# Side-chain changes in a nanobody directed at a PqqD family protein

The target is a PqqD family protein from the Terrabacteria group, or possibly one domain of it: MKIKEGFVLREIAGKAVVIAVGEASKTFHGMINLNSAGKDIWQGVADGLNEDEIAKRLTEIYEVDLETAKEDTHRLVQKMYEAGVVEG

The starting binder is a nanobody of 122 residues: QVQLVETGGGLVQAGGSLRLSCAASGNIFKEFSFGWYRQAPGKQRELVAAITTSGSTKYADSVQGRFTISRDNAKNAVYLQMNSLTPEDTAVYFCNAEFPMGGGFGFTLTYWGQGTQVTVSS

Co-folded model of the target and the binder:
């Protein structure tokens, strides 16, 4: 899985926002707000990690068990697919 | 692709009514809460009305009793009935959808429409 071309992460006042640029902005008319965990999941996808690798990274950053991290990772990644931001 | 599209704006005389519609595409409707926001020239965007997944509603004080938000899950649409309009209601009106996430690793996905102009003449 990978971030689809034309979707970029921006930080504004400490908040992570995903916006569409270029051709993607013609078909995506909203924005995605991510908290710090969502930003870390996004970055994991951008780094080429799979969901299990991302979840493991989250357990190293946050006080969370692996099963909760996997569930949160899967939930966000599924929403990213549904929004047309992630492909593969 | 997820999209929100507002319709129903236009020019109306003071004391008149308009009904705004927000059509939601994609498979987001029943899991999201919805809201109407407005932004007048030179002002910040403000919440006008909101409706939860269960149908509970909330209104800005300035529109209480005049505006009614509703949702129709079968049509994937959210509506804002605006009655007794005044020139102060002139603004671009935006539809908003939010998917709230709870817990320690909460995250929020938000979608906005492009907006529809409402102009109320005296």
């Amino acid at each position: 899985m990978k971030i689809k071309e034309g979707f970029v992460l921006r930080e504004i006042a400490g908040k992570a926002v995903v916006i569409a640029v270029g051709e993607a902005s013609k078909t995506f008319h909203g924005m995605i707000n991510l908290n710090s965990a969502g930003k870390d999941i996004w970055q994991g996808v951008a780094d080429g990690l799979n969901e299990d690798e991302i979840a493991k990274r989250l357990t190293e950053i946050y006080e969370v068990d692996l099963e909760t991290a996997k569930e949160d990772t899967h939930r966000l990644v599924q929403k990213m697919y549904e929004a047309g931001v992630v492909e593969g | 692709q997820v999209q929100l599209v507002e319709t129903g704006g236009g020019l109306v005389q003071a004391g008149g009514s308009l009904r705004l519609s927000c059509a939601a595409s994609g498979n987001i409707f029943k899991e999201f809460s919805f809201g109407w926001y407005r932004q007048a020239p030179g002002k910040q965007r403000e919440l006008v009305a909101a409706i939860t997944t269960s149908g509970s509603t909330k209104y800005a004080d300035s529109v209480q009793g005049r505006f009614t938000i509703s949702r129709d899950n079968a049509k994937n649409a959210v509506y804002l009935q605006m009655n007794s309009l005044t020139p102060e209601d002139t603004a671009v009106y935006f539809c908003n959808a939010e998917f709230p996430m709870g817990g320690g690793f909460g995250f929020t996905l938000t979608y906005w429409g492009q907006g529809t102009q409402v102009t109320v003449s005296s």

The site spans a target strand (G30 to L34), its flanking loops and neighbouring helices. The nanobody meets it mainly through CDR3, whose F105 lies against target A37, Y62, V64 and D72, while E31 of CDR1 forms a salt bridge with target K79. Numbering runs sequentially along each chain and follows no antibody scheme; residues belong to the binder unless marked as the target's.

All structures and binding effects described here come from computation rather than experiment. Each candidate is built from, and compared with, the reference, meaning the best design so far.

## F99I, G106L and F107L

Predicted binding is reduced by F99I, G106L and F107L. In the reference, F99 rests on target K79, F107 rests on target L76, and the G106 backbone hydrogen-bonds to target N35. The candidate cannot be placed reliably, so the loss of the rings and the added bulk at 106 both remain possible causes.

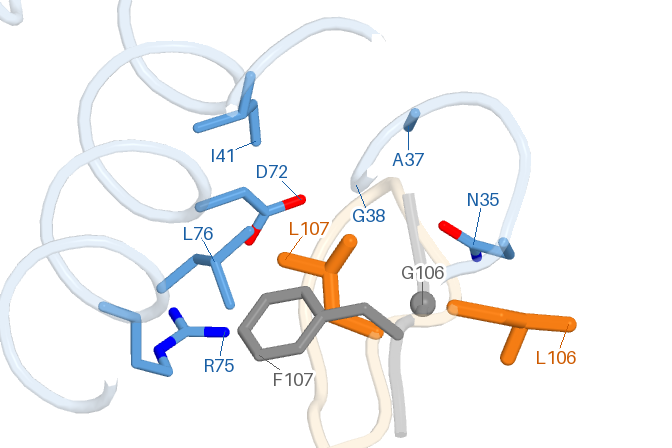
F107L and G106L beside target N35, D72 and L76, with old side chains gray, new ones orange and target residues blue. Throughout, dashed lines are the polar contacts of just the one model drawn; some don't hold up in repeat predictions, and the text doesn't count them.

## F99D, F105W and Y111V

The candidate carrying F99D, F105W and Y111V scores below the reference. It removes the rings that meet target K79 and F28, and enlarges the one beside target A37 and V64. Aspartate could in principle pair with the lysine, but no dependable pose emerges to show whether it does.

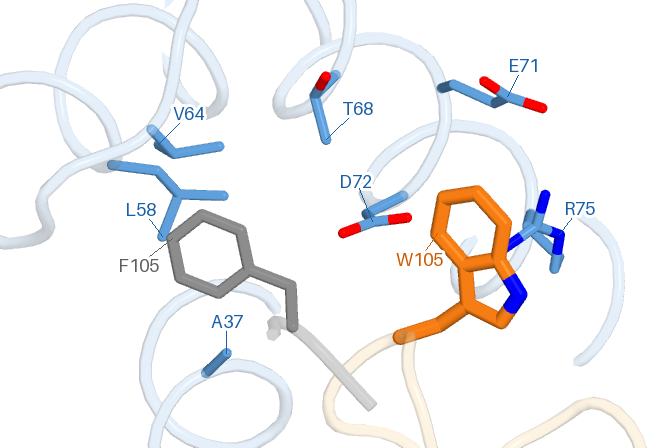
F105W laid onto the earlier design's pose, near target A37, L58, V64 and D72.

## E31D, T110D and Y111L

Together, E31D, T110D and Y111L are predicted to weaken binding. Beforehand, E31 pairs with target K79, T110 grazes target M31 and N33, and Y111 leans on target F28. A shorter acid and a missing ring might loosen these contacts, although the new arrangement is too uncertain to tell.

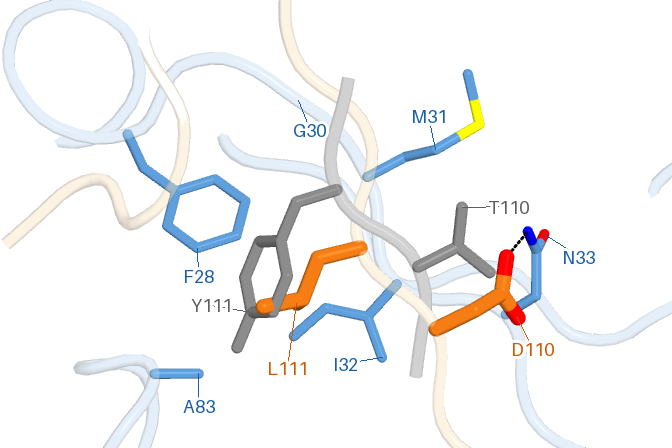
T110D and Y111L with target F28, M31 and N33.

## F32Y, F99Y and M101H

With F32Y, F99Y and M101H, predicted binding is improved. F32 has no stable partner, whereas Y32, with its added hydroxyl, hydrogen-bonds to target E82. Y99 keeps the contact with target K79 and extends to target R75, which H101 also lies against where methionine only brushed it. The unchanged I28 now meets target E82.

Polar rings plausibly suit this charged helix because they can cover long side chains while tolerating water, though no single change can take the credit. All three are carried forward in the new reference.

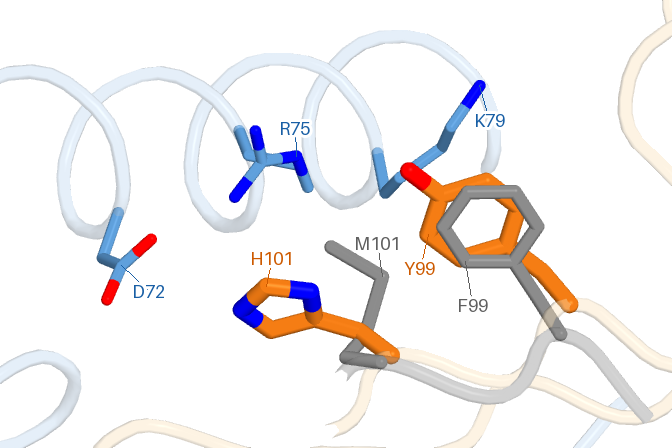
F99Y and M101H with target D72, R75 and K79.

## F107M and L109I

F107M with L109I makes the nanobody less likely to bind, by the model. F107 touches target R75, L76 and K79; methionine gives up the arginine but reaches target I32, L34 and M80. I109 retains target I32 and adds target K79. These broader contacts do not explain the decline, and the pair is not kept.

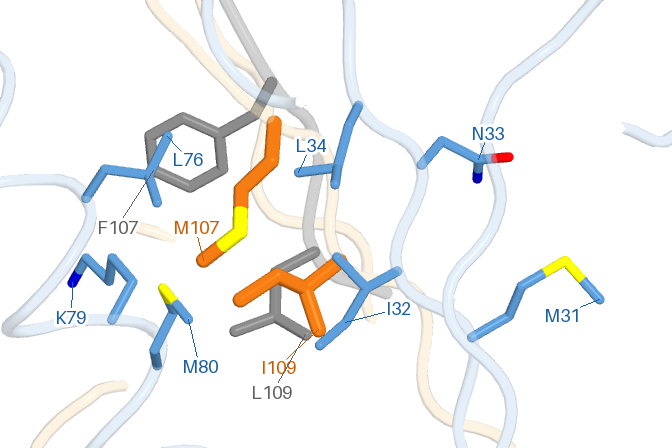
F107M and L109I among target I32, L34, L76, K79 and M80.

## H101Q, F107Y and T108H

The combination of H101Q, F107Y and T108H reduces predicted binding. In the reference, H101 contacts target R75, F107 sits by target L76, and T108 hydrogen-bonds to target N33, partly through the main chain. No trustworthy pose results. A hydroxyl in nonpolar surroundings at 107 is one possible cost, and disturbed strand pairing at 108 is another.

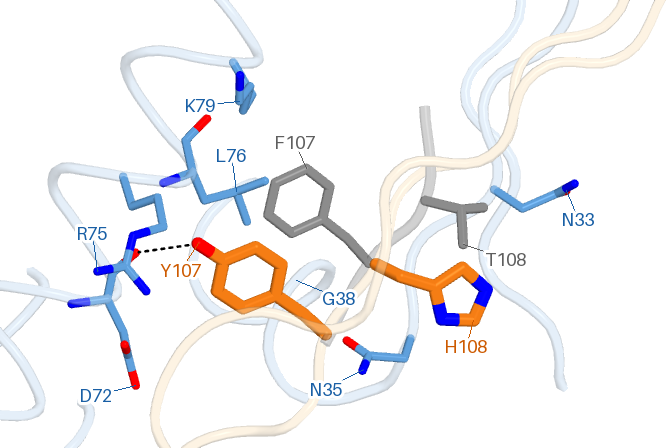
F107Y and T108H near target N33, N35, R75 and L76.

## F105L and G106M

Together, F105L and G106M are predicted to strengthen binding. F105 occupies a pocket lined by target A37, L58, Y62, V64, A69 and D72, yet its leucine replacement makes no lasting contact. M106 preserves glycine's main-chain hydrogen bond to target N35 and lays its side chain against target N35, A37, G38, I41 and D72.

Methionine thus appears to take over part of the vacated surface. F107 also gains target I32, and L109 gains target K79. This candidate becomes the reference.

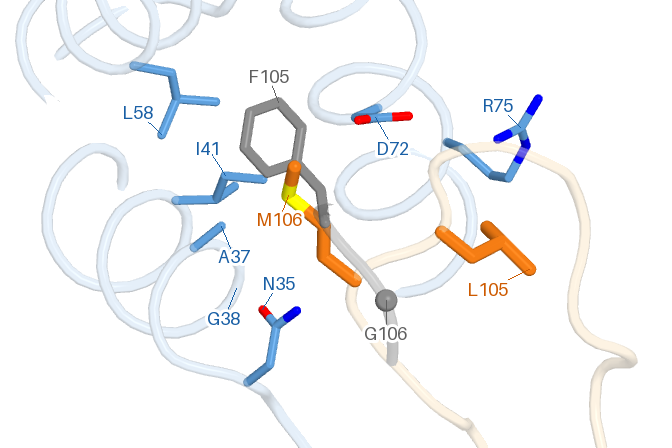
G106M and F105L with target N35, A37, G38, I41 and D72.

## L105F and Y111M

The candidate with L105F and Y111M scores far below the reference. Replacing the disengaged leucine, phenylalanine only skims target N35 and D72 and does not regain the pocket. M111 loses tyrosine's contact with target F28, merely brushing target H29 and G30, and L109 leaves target K79. Packing seems to be surrendered with little in return.

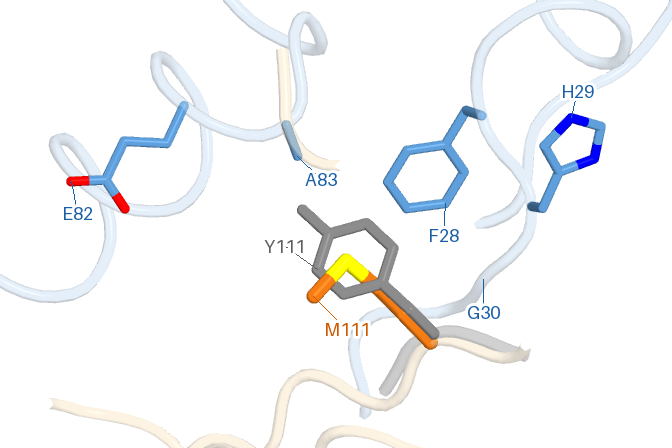
Y111M beside target F28, H29 and G30.

## Y32F, Y99R and T110A

Predicted binding is sharply reduced by Y32F, Y99R and T110A. Y32F removes the hydroxyl that can bond to target E82, while Y99R puts a positive charge where tyrosine meets target R75 and K79. T110 pairs with target M31 through its backbone, which alanine might support less well. Without a credible pose, these explanations remain inferences.

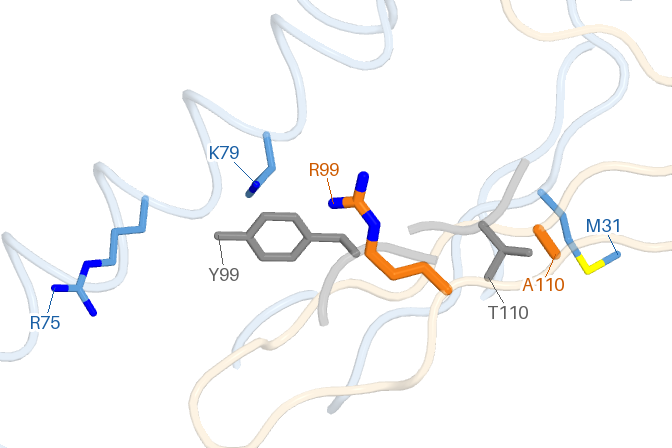
T110A and Y99R with target M31, R75 and K79.

## I28T, Y99F and T110V

I28T, Y99F and T110V leave the nanobody much less likely to bind, by the model. Locally the effects look mild: T28 replaces packing against target E82 with a hydrogen bond, and F99 still meets target R75 and K79. However, the binder shifts, and the backbone partner of position 110 moves from target M31 to target N33. Y32 loses target E82 and M106 loses target N35, losses that new contacts at the binder's N-terminus apparently cannot offset.

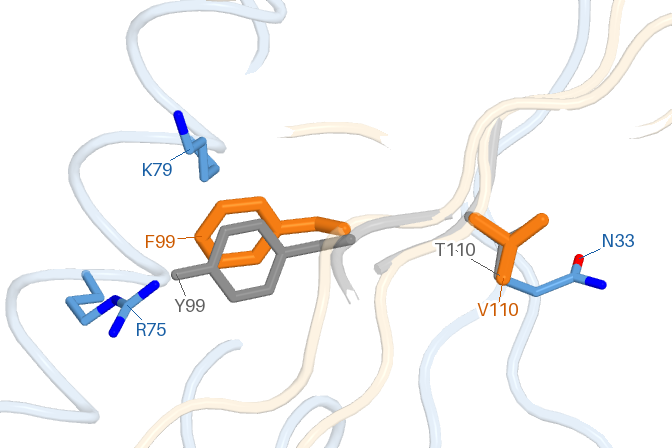
T110V and Y99F near target N33, R75 and K79, with the old binder laid onto the new pose.

## G104P and T108I

Pairing G104P with T108I is predicted to weaken binding greatly. Proline reaches target T68, where glycine has no steady partner, but I108 exchanges main-chain pairing with target N33 for a backbone hydrogen bond and packing at target N35. The nanobody moves, parting M106 from target N35 and Y32 from target E82. Slippage along the strand may outweigh gains such as a hydrogen bond from H101 to target D72.

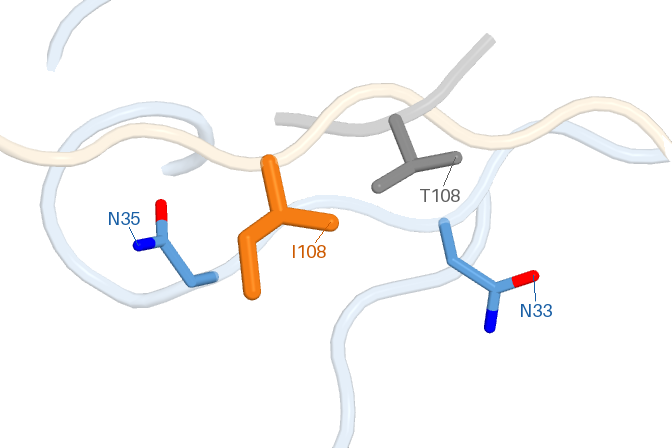
T108I beside target N33 and N35.

## Y99N, G104A and F107W

With Y99N, G104A and F107W, the candidate scores far below the reference. Asparagine offers less surface than Y99 presents to target R75 and K79, and tryptophan may be too large for the space F107 fills by target I32 and L76. G104 has no stable contact to lose. The model settles on no clear placement that could test these ideas.

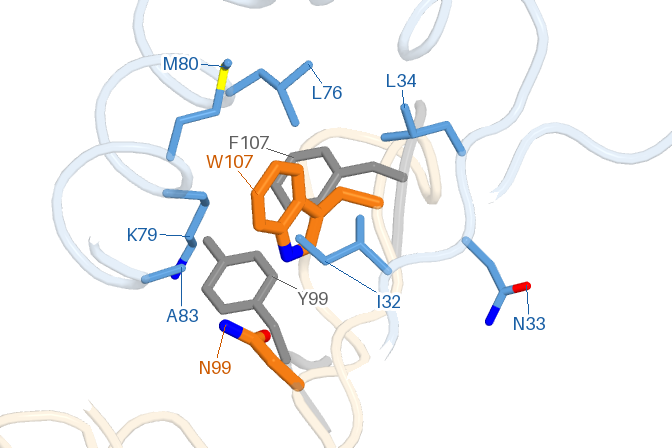
F107W and Y99N with target I32, L34, L76 and K79.

## I28E, F107E and T110V

A large fall in predicted binding follows I28E, F107E and T110V. I28 lies against target E82, so glutamate there could be repelled, and glutamate at 107 would bring charge to the nonpolar target I32 and L76. The candidate's pose is uncertain, as is the fate of the backbone bond between position 110 and target M31.

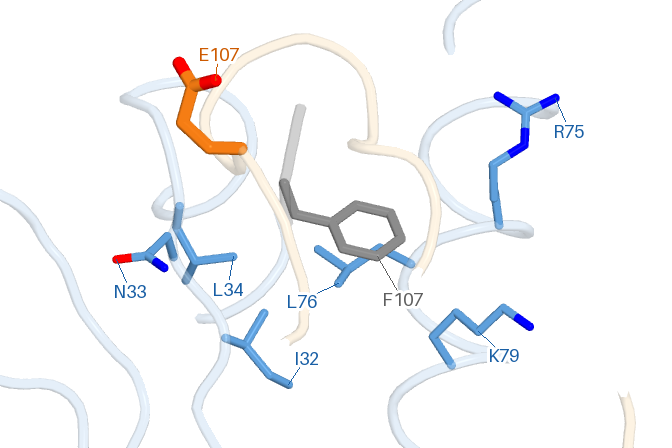
F107E laid onto the earlier design's pose, among target I32, R75, L76 and K79.

## G104R and L109Y

G104R and L109Y markedly reduce predicted binding. Unlike glycine, R104 engages target T68 and D72. Y109 keeps leucine's contacts with target I32 and K79 but leaves target F28 for target L34 and L76. The binder is displaced, gaining N-terminal contacts while breaking the bonds from Y32 to target E82 and from M106 to target N35, perhaps to accommodate the larger ring.

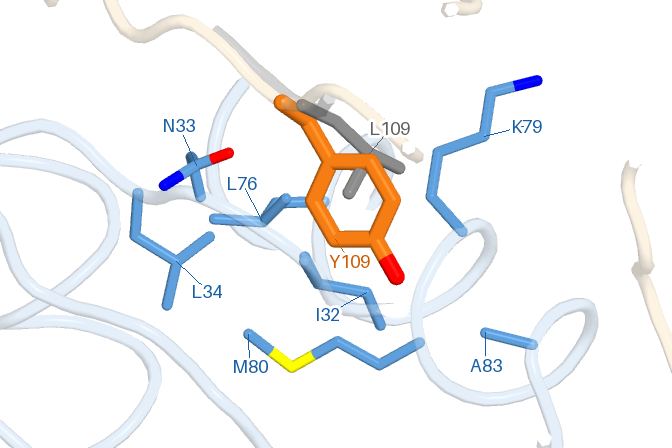
L109Y near target I32, L34, L76 and K79, with the old binder laid onto the new pose.

## Y32R, G104A and L109R

The model finds a candidate bearing Y32R, G104A and L109R far less likely to bind. In the reference, Y32 bonds to target E82, and L109 nestles among target F28, I32 and K79. Arginine at 109 would probably bury a charge beside a lysine, although no reliable structure is available to confirm this.

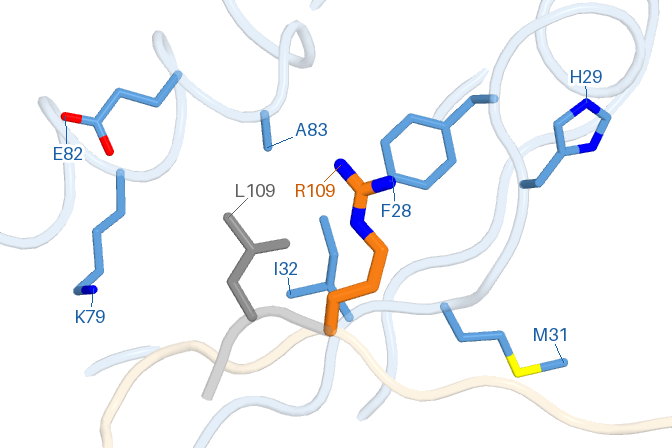
L109R with target F28, I32, K79 and A83.

## G104I, M106G and T108I

Predicted binding is reduced with G104I, M106G and T108I. G106 retains a backbone bond to target N35 but lacks methionine's packing. I108 loses the pairing with target N33, I104 only grazes target E63, and L109 leaves target F28. L105 now settles against target A37, A69 and D72, which suggests that positions 105 and 106 compete for overlapping surface.

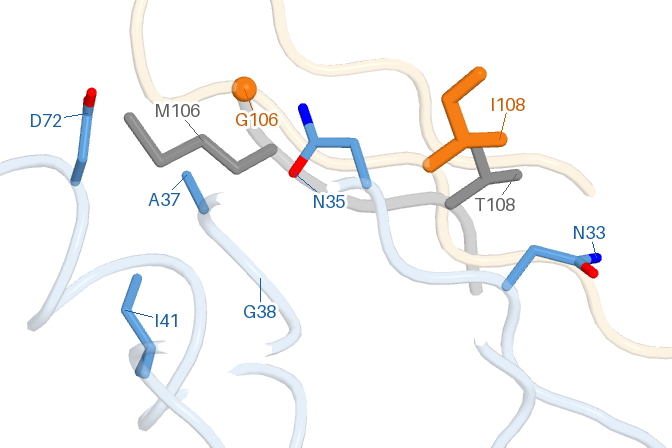
M106G and T108I with target N33, N35, A37 and D72.

## G104P, L105F and Y111M

The candidate combining G104P, L105F and Y111M scores above the reference and replaces it. Where G104 and L105 have no lasting contacts, P104 touches target T68 and makes a backbone hydrogen bond to target N35, while F105 fills the pocket of target A37, G38, I41, L58, Y62, V64, A69 and D72. M111 keeps tyrosine's partner, target F28. M106 yields target A37 and D72, and L109 leaves target K79, but H101 and V2 gain hydrogen bonds to target D72 and E82, respectively.

L105F and Y111M alone score far below the same reference, so G104P makes the difference here, possibly by shaping the loop to direct the ring into the pocket. The benefit depends on context, since G104P with T108I fares poorly.

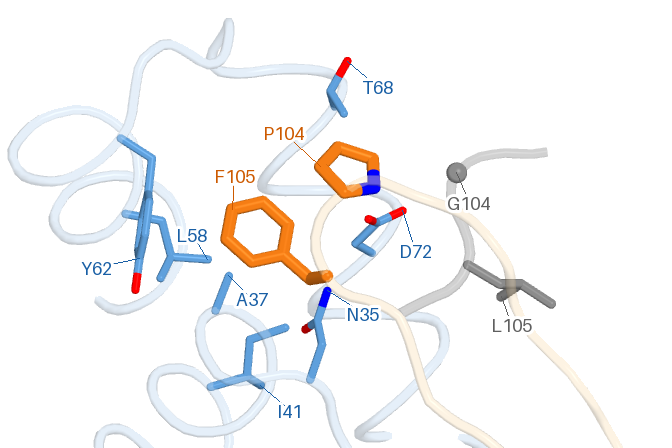
L105F and G104P among target A37, I41, L58, Y62 and T68, with the old binder laid onto the new pose.

## The resulting design: F32Y, F99Y, M101H, G104P, G106M and Y111M

The best design overall, in which position 105 has returned to phenylalanine, scores far above the start and has a confidently predicted interface: QVQLVETGGGLVQAGGSLRLSCAASGNIFKEYSFGWYRQAPGKQRELVAAITTSGSTKYADSVQGRFTISRDNAKNAVYLQMNSLTPEDTAVYFCNAEYPHGGPFMFTLTMWGQGTQVTVSS

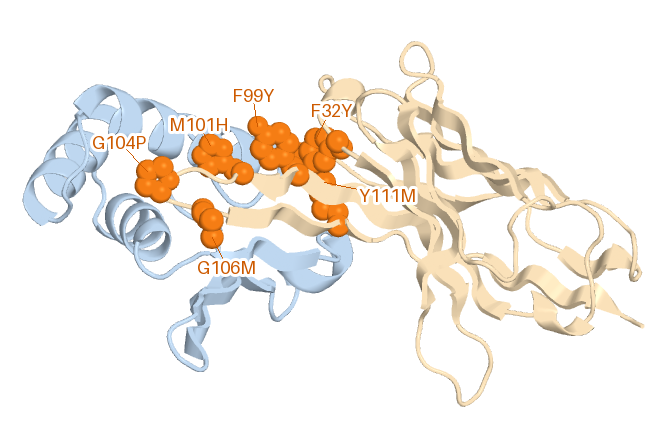
The whole final complex, with the target pale blue, the binder pale orange and side chains that differ from the start as orange spheres.

The predictions favor a CDR3 whose backbone runs along the target strand, with M106, T108 and T110 pairing with target N35, N33 and M31, and framework W112 continuing to target H29. Threonine is the safer choice at 108 and 110, since every candidate replacing either scores lower, though always alongside other changes.

Nonpolar side chains carry the modelled core: phenylalanine at 105 for the pocket, flanked by proline at 104 and methionine at 106; phenylalanine at 107 against target I32, L34 and L76; and leucine at 109 against target F28 and I32. At 111, either tyrosine or methionine can cover target F28. Along the charged helix of target D72, R75, K79 and E82, the predictions favor the polar rings Y32, Y99 and H101, together with the salt bridge from E31.

The same predictions argue against charged or bulkier side chains at 107 and 109, against removing the ring at 99, and against combinations that shift the binder away from its bonds between M106 and target N35 and between Y32 and target E82, even when new contacts form elsewhere.